Designing a minibinder against a COQ10 START domain protein

The target was a coenzyme Q-binding protein COQ10 START domain-containing protein from unclassified Gemmatimonadota, possibly one domain of a longer chain.

Target sequence: MSATPGIAGRDEYRAMYMVDEIEMKAPLELCFRAGADVERWPEILPHYRWVRFHRKNDFGEGRVEMAARRNFGPLAYPVWWVSEMETDEERPAVLYRHVAGVTTEMDVEWSFEELGSGSTGVRIIHAWRDGPGWPLPRQLTRAISSAVIGPVFIHHVAGRTLRGIRDHVENPSTVNKR

The site was largely hydrophobic. It comprised a helical face including Leu140, Ile144, Val148 and Phe153, the preceding loop from Trp134 to Pro137, and a strand region around Phe72, Leu75 and Tyr77.

The starting binder, 78 residues long: NKELLKLVKMLEKYIDDNVSDDDEYSRFYKDFAKRVLAAIREVAEDGDFSDDEFDLIDDFLDSFIDGPDDFFNMMFRR

A model of the two together, with the target as the first chain:
Amino acid sequence: MSATPGIAGRDEYRAMYMVDEIEMKAPLELCFRAGADVERWPEILPHYRWVRFHRKNDFGEGRVEMAARRNFGPLAYPVWWVSEMETDEERPAVLYRHVAGVTTEMDVEWSFEELGSGSTGVRIIHAWRDGPGWPLPRQLTRAISSAVIGPVFIHHVAGRTLRGIRDHVENPSTVNKR
Amino acid sequence: NKELLKLVKMLEKYIDDNVSDDDEYSRFYKDFAKRVLAAIREVAEDGDFSDDEFDLIDDFLDSFIDGPDDFFNMMFRR
């Protein structure tokens, strides 16, 4: 049963429709598991400070709080959000709707595609209708989202996450470090 | 809208004149603030804002004047 809406048609996302992609030289199941097992992220991704489920069902879905950092040289600026998280084993995909933080109302989709030769294509879509809920006209929050928040924060953090997961799954000996 | 464009231009100059390039936080703040101002300028060139909307925009832009820490606290908390 899905509590998280999927990404709607592209035209609805006037503030942001950002795609980040990477190839991981690892089987799809391993990539999907690394992308879905978000509680392990602070152990394997240096930019994640914590991941904490407020509510989690038997399928690993629920309300999850995530905190990361965005580095600007020696400064690490804290970023934070809460999402309703859902997994779809059939596609496969990991789906989010942000429910707290500056990015409230953002939809996020991770998708996984076999590329052959033991490789997986991993894609993240960040989709946002109106931008942050600031007391500003929506055309401004949309412009700020697409021109500033996306490139400066979303793309940077997403890219770092994708590369970190890639490095993790491409080196199985580090996956089971204990 | 001419008044908003004038305000944006004044703030762009203020940022150039008063925010140093000497450390990475200040350079990031300067770059980020100028990107926000540029986005606002493009919307203002193509549209008209009511007096109420202008007041909201003016209040938002005041956060740039309060300094980098206050601006980033408004953008991201925790």

Structures and outcomes alike were computational, with a prediction rather than an assay deciding each verdict. Each step made one or more swaps in the best binder so far, called the baseline.

1. The first swap was p.Met10Lys, in the binder's first helix, where methionine had no steady target contact. Predicted affinity improved, and this became the baseline. Lysine made no steady contact either. Elsewhere, binder Met75 gained target Phe153, while binder Arg78 lost a backbone hydrogen bond to target Arg49. The contacts did not clearly explain the gain.

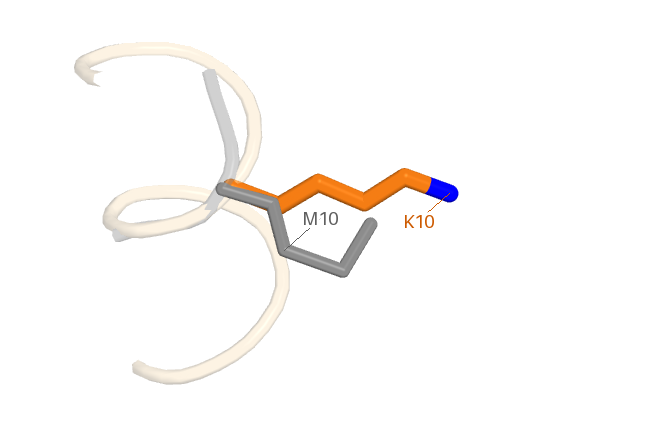
Close-up of p.Met10Lys, with the old side chain gray and the new one orange; target residues, otherwise blue, are too distant to be drawn. Each close-up shows one of several predicted models, with close polar atoms joined by dashes; a bond that most other predictions lack is treated as absent in the text.

2. Next came two loop swaps, p.Gly47Ala and p.Phe76Tyr. Glycine had no steady contact, while phenylalanine lay against target Tyr77, Pro78, Val79 and Phe153. The predicted effect on binding was favorable, and both were carried forward. Alanine grazed target Gln139, and tyrosine kept every partner except Pro78. Alanine may have stiffened its loop, but neither swap could be credited separately.

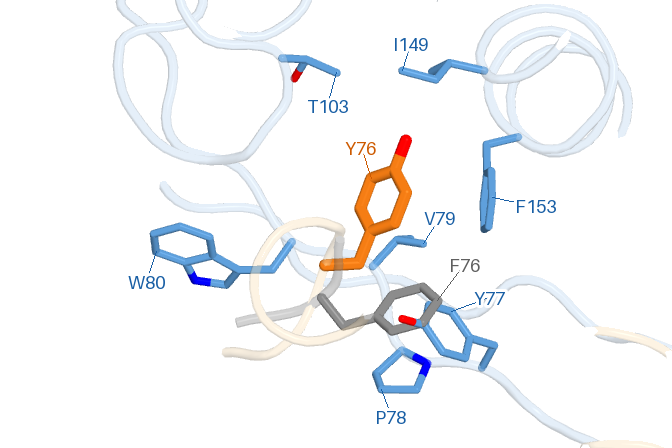
Close-up of p.Phe76Tyr with target Tyr77, Pro78, Val79 and Phe153.

3. This step paired p.Leu11Gly, at a first-helix position without steady contact, with p.Met74Phe in the fourth helix, where methionine brushed target Val102 and Trp134. Predicted binding essentially did not move, so the baseline stood. Glycine gained no partner and phenylalanine only skimmed target Pro78, suggesting that both positions were peripheral here.

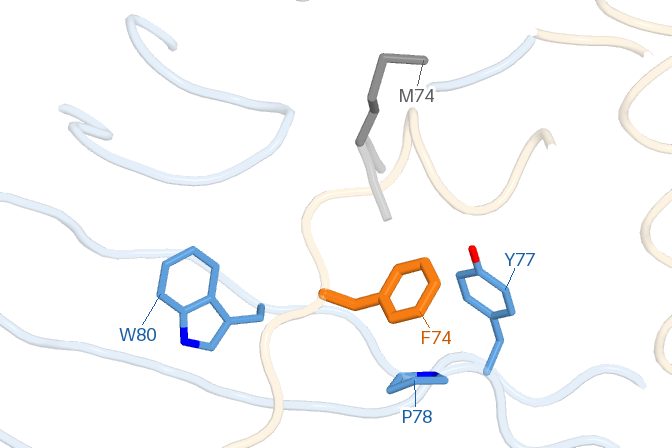
Superposed close-up of p.Met74Phe with target Tyr77, Pro78 and Trp80.

4. Four swaps came together: p.Ile40Met, p.Phe49Ala, p.Met75Ala and p.Tyr76Asp. On the target, the old isoleucine touched Leu140; the phenylalanine, Pro137 and Leu140; the methionine, Val102, Trp134 and Phe153; and the tyrosine, Tyr77, Val79 and Phe153. With these in place, the binder was predicted to fall far short of the baseline and was dropped. No reliable binding arrangement emerged. Removing so much nonpolar surface while adding a charge was probably too costly.

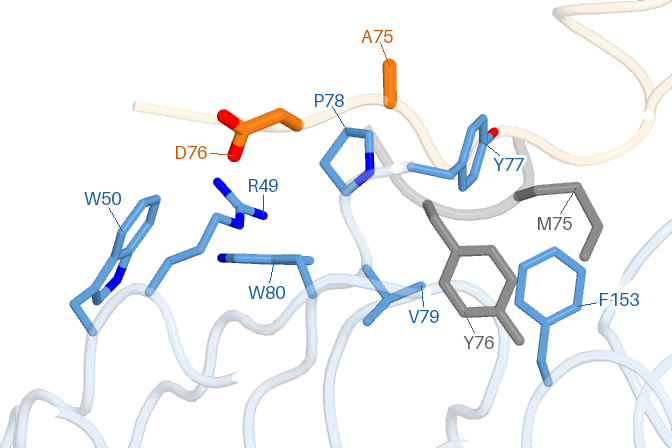
Superposed close-up of p.Tyr76Asp and p.Met75Ala with target Tyr77, Val79, Trp80 and Phe153.

5. The swaps were p.Leu56Gln, in the third helix, and p.Tyr76Phe. Leucine had lightly touched target Pro135 and Leu136, and tyrosine had met target Tyr77, Val79 and Phe153. Modelled association was on par with the baseline, which stayed. Glutamine packed against both of leucine's partners and hydrogen-bonded to the Pro135 backbone, while phenylalanine touched only target Tyr77 and Pro78. Gains and losses may have cancelled.

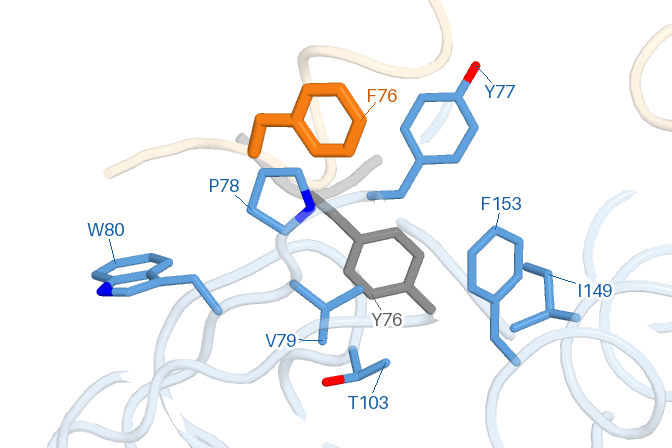
Close-up of p.Tyr76Phe with target Tyr77, Pro78, Val79 and Phe153.

6. This step combined p.Phe28Leu in the second helix with p.Phe60Val in the third. The first ring had rested on target Phe72, Tyr77 and Phe153, the second on target Trp134 and Leu136. Predicted affinity worsened sharply, and the pair was discarded. On the target, leucine reached only Phe72 and Leu75, and valine only Leu136. Three aromatic partners were lost, suggesting that smaller aliphatic groups could not fill the same space.

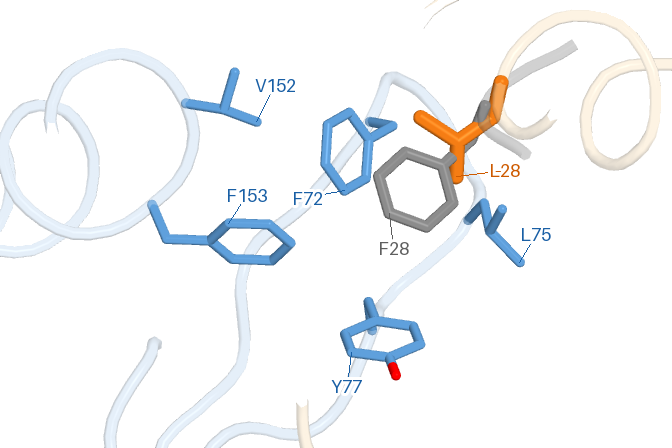
Close-up of p.Phe28Leu with target Phe72, Leu75, Tyr77 and Phe153.

7. Here p.Phe28Asp accompanied p.Met75Pro. The phenylalanine had contacted target Phe72, Tyr77 and Phe153, and the methionine target Val102, Trp134 and Phe153. The computed effect on binding was strongly unfavorable, leaving the baseline unchanged. Aspartate kept only target Phe72, and proline had no steady partner. The binder shifted, its Arg35 and Val36 losing target Val148 and Ile144 despite new contacts elsewhere. A carboxylate probably suited the aromatic pocket poorly, and proline may have distorted the loop.

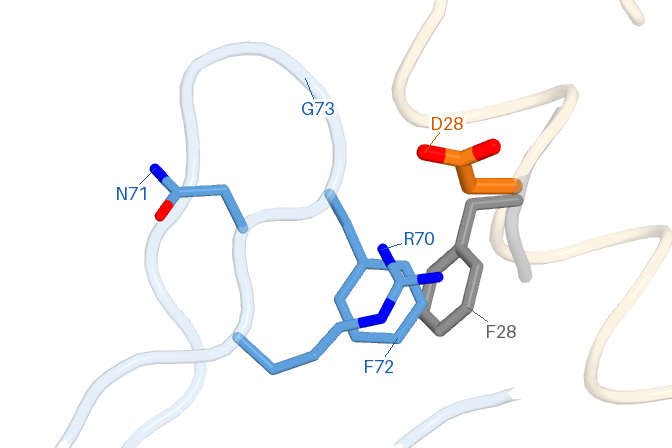
Superposed close-up of p.Phe28Asp with target Arg70, Asn71, Phe72 and Gly73.

8. The swaps were p.Glu24Trp, p.Phe49Tyr, p.Leu56Trp and p.Tyr76Ile. On the target, glutamate had touched Pro74; phenylalanine, Pro137 and Leu140; leucine, faintly, Pro135 and Leu136; and tyrosine, Tyr77, Val79 and Phe153. Together they pushed predicted binding downward, and none was kept. Binder Trp24 spread across target Phe72 through Leu75, and binder Trp56 met target Pro135. However, the new tyrosine had no steady contact, and isoleucine held only target Tyr77 and Pro78. Added bulk at the rim apparently did not repay the lost packing.

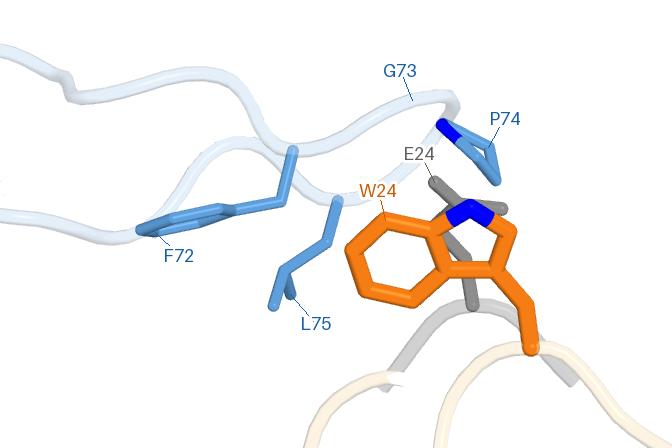
Close-up of p.Glu24Trp with target Phe72, Gly73, Pro74 and Leu75.

9. This step joined p.Glu3Arg, at a first-helix position without steady contact, to p.Tyr76Phe, whose tyrosine touched target Tyr77, Val79 and Phe153. The variant was predicted to match the baseline and did not replace it. Arginine found no partner, phenylalanine settled against target Val102 and Phe153, and binder Glu24 lost target Pro74. The tyrosine hydroxyl seemed dispensable.

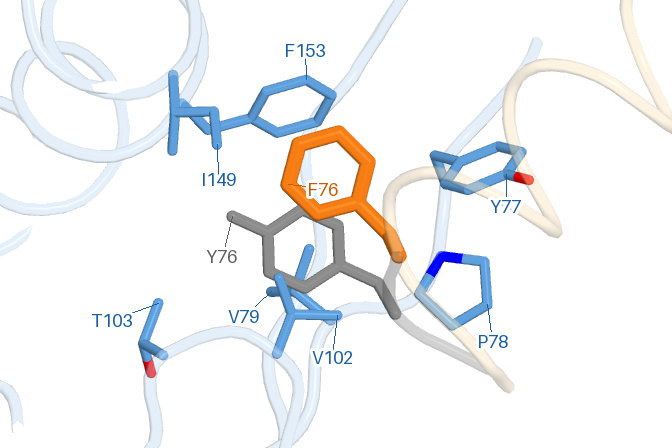
Close-up of p.Tyr76Phe with target Tyr77, Val79, Val102 and Phe153.

10. Next were p.Ile40Arg and p.Phe60Leu. Isoleucine had packed against target Leu140, and phenylalanine against target Trp134 and Leu136. Predicted association was heavily disfavored relative to the baseline, which remained. The variant could not be placed with confidence. A charge facing Leu140, the missing ring, or both could have been responsible.

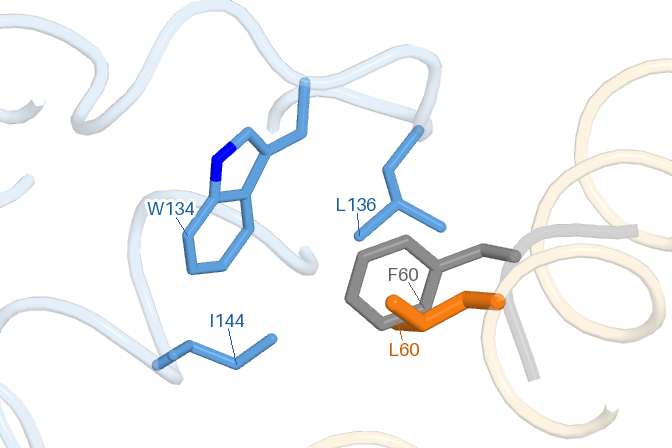
Superposed close-up of p.Phe60Leu with target Trp134, Leu136 and Ile144.

11. This step made p.Tyr25Arg, p.Phe28Leu, p.Val43Gln and p.Ala47Leu. On the target, tyrosine had touched Leu75; phenylalanine, Phe72, Tyr77 and Phe153; valine, Leu140; and alanine, marginally, Gln139. Predicted affinity fell steeply, and the set was rejected. No trustworthy complex was obtained, plausibly because polar groups now faced two target leucines while position 28 lost its ring.

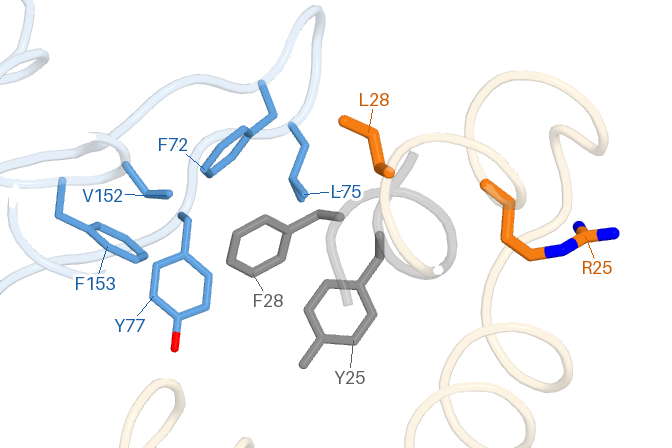
Superposed close-up of p.Phe28Leu and p.Tyr25Arg with target Phe72, Leu75, Tyr77 and Phe153.

12. The swaps were p.Val43Ser, p.Ile57Val, p.Tyr76Asp and p.Arg77Lys. On the target, valine had met Leu140; isoleucine, Leu136, Pro137 and Leu140; tyrosine, Tyr77, Val79 and Phe153; and arginine, only just, Trp80. The expected effect on binding was unfavorable, so the baseline held. Serine merely brushed target Gln139, Leu140 and Ala143. The new valine lost target Pro137, aspartate traded target Phe153 for Pro78, and lysine touched target Gly101. Thinner hydrophobic packing was the likely cost.

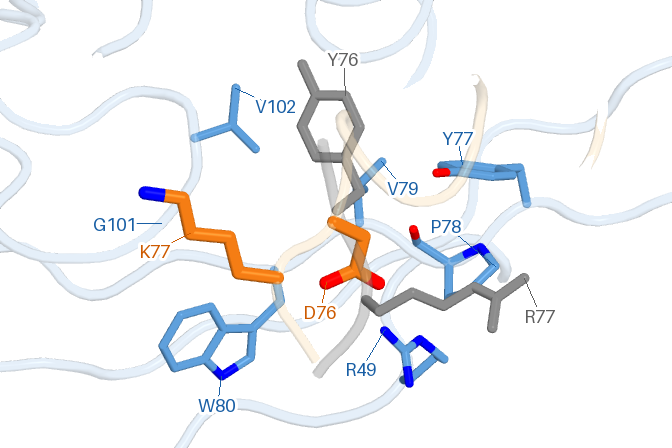
Close-up of p.Tyr76Asp and p.Arg77Lys with target Tyr77, Pro78, Val79 and Gly101.

13. This step combined p.Leu56Gln, p.Phe72Asn, p.Met74Phe and p.Tyr76Phe. Leucine had grazed target Pro135 and Leu136, and methionine target Val102 and Trp134. Binder Phe72 had packed on target Tyr77 with a backbone hydrogen bond, and binder Tyr76 had touched target Tyr77, Val79 and Phe153. The swaps pushed predicted binding upward, giving a new baseline. Glutamine again hydrogen-bonded to the target Pro135 backbone, and asparagine hydrogen-bonded to target Tyr77. Binder Phe74 rested on target Trp134, while binder Phe76 added target Val102 and Thr103 to tyrosine's partners. Three of these swaps had appeared in neutral steps, so the gain might have come from asparagine or from the combination.

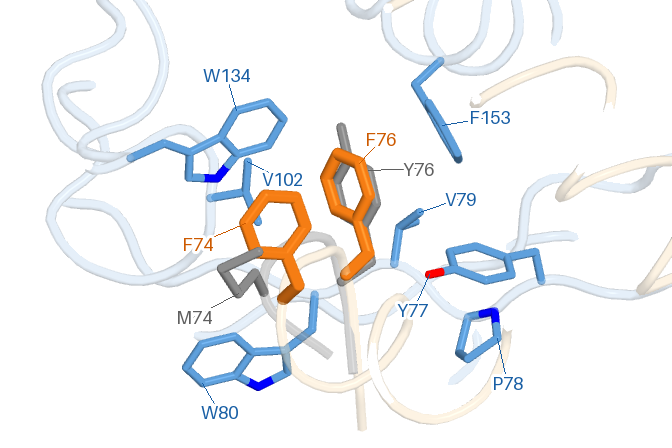
Close-up of p.Tyr76Phe and p.Met74Phe with target Tyr77, Val102, Trp134 and Phe153.

14. Two second-helix swaps followed, p.Phe28Lys and p.Ala39Arg. Phenylalanine now contacted target Phe72, Leu75, Tyr77 and Phe153, and alanine touched target Ile144. The variant was predicted to underperform the baseline by a wide margin and was set aside. Its position on the target was uncertain. Long, charged side chains probably fitted neither nonpolar spot.

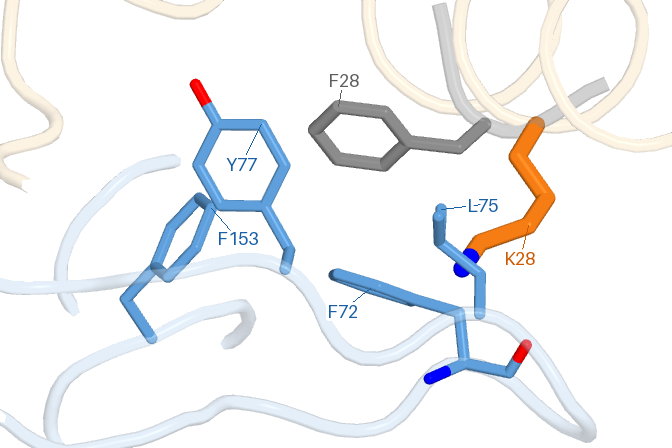
Superposed close-up of p.Phe28Lys with target Phe72, Leu75, Tyr77 and Phe153.

15. The single swap p.Phe28Trp enlarged the ring lying against target Phe72, Leu75, Tyr77 and Phe153. Modelled association was disfavored relative to the baseline, so phenylalanine stayed. Tryptophan kept three partners but lost Phe153. This isolated change suggested that the pocket selected for shape as well as aromatic character.

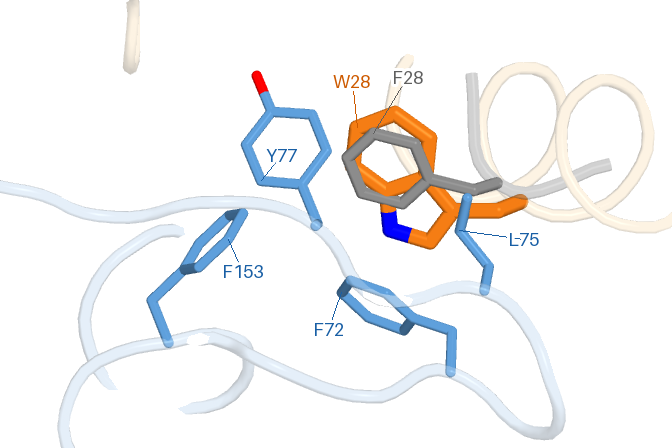
Close-up of p.Phe28Trp with target Phe72, Leu75, Tyr77 and Phe153.

The best design came from step 13 and was predicted to bind far better than the start, with a confidently modelled interface. It carried p.Met10Lys, p.Gly47Ala, p.Leu56Gln, p.Phe72Asn and p.Met74Phe, and position 76 had returned to phenylalanine.

Final sequence: NKELLKLVKKLEKYIDDNVSDDDEYSRFYKDFAKRVLAAIREVAEDADFSDDEFDQIDDFLDSFIDGPDDFNNFMFRR

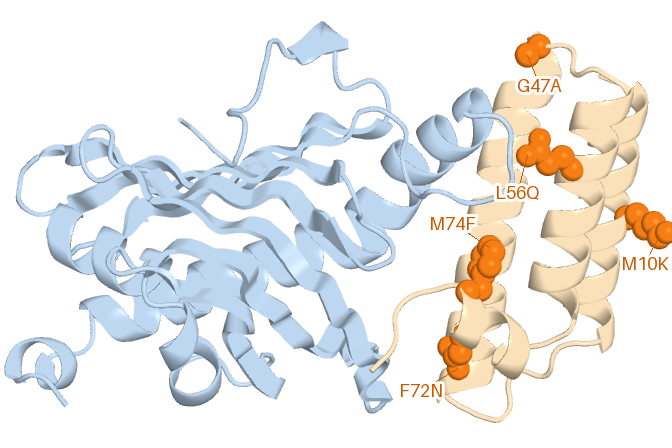
The whole final complex, with the target pale blue, the binder pale orange and side chains differing from the start as orange spheres.

Overall, the predictions favored a broad hydrophobic face. In the binder, phenylalanine suited position 28 among the target's aromatic rings and position 60 beside target Trp134. Position 76 accepted phenylalanine or tyrosine, and Met75 spanned target Trp134 and Phe153. Binder Ile40, Val43, Phe49 and Ile57 supplied nonpolar cover for target Leu140, while binder Phe32 and Val36, never varied, lay against target Val148. Polar side chains fitted where they found hydrogen bonds, as binder Gln56 and Asn72 did. The predictions argued against charges or smaller side chains in the hydrophobic contacts, although that evidence came from grouped swaps, and against enlarging position 28 to tryptophan.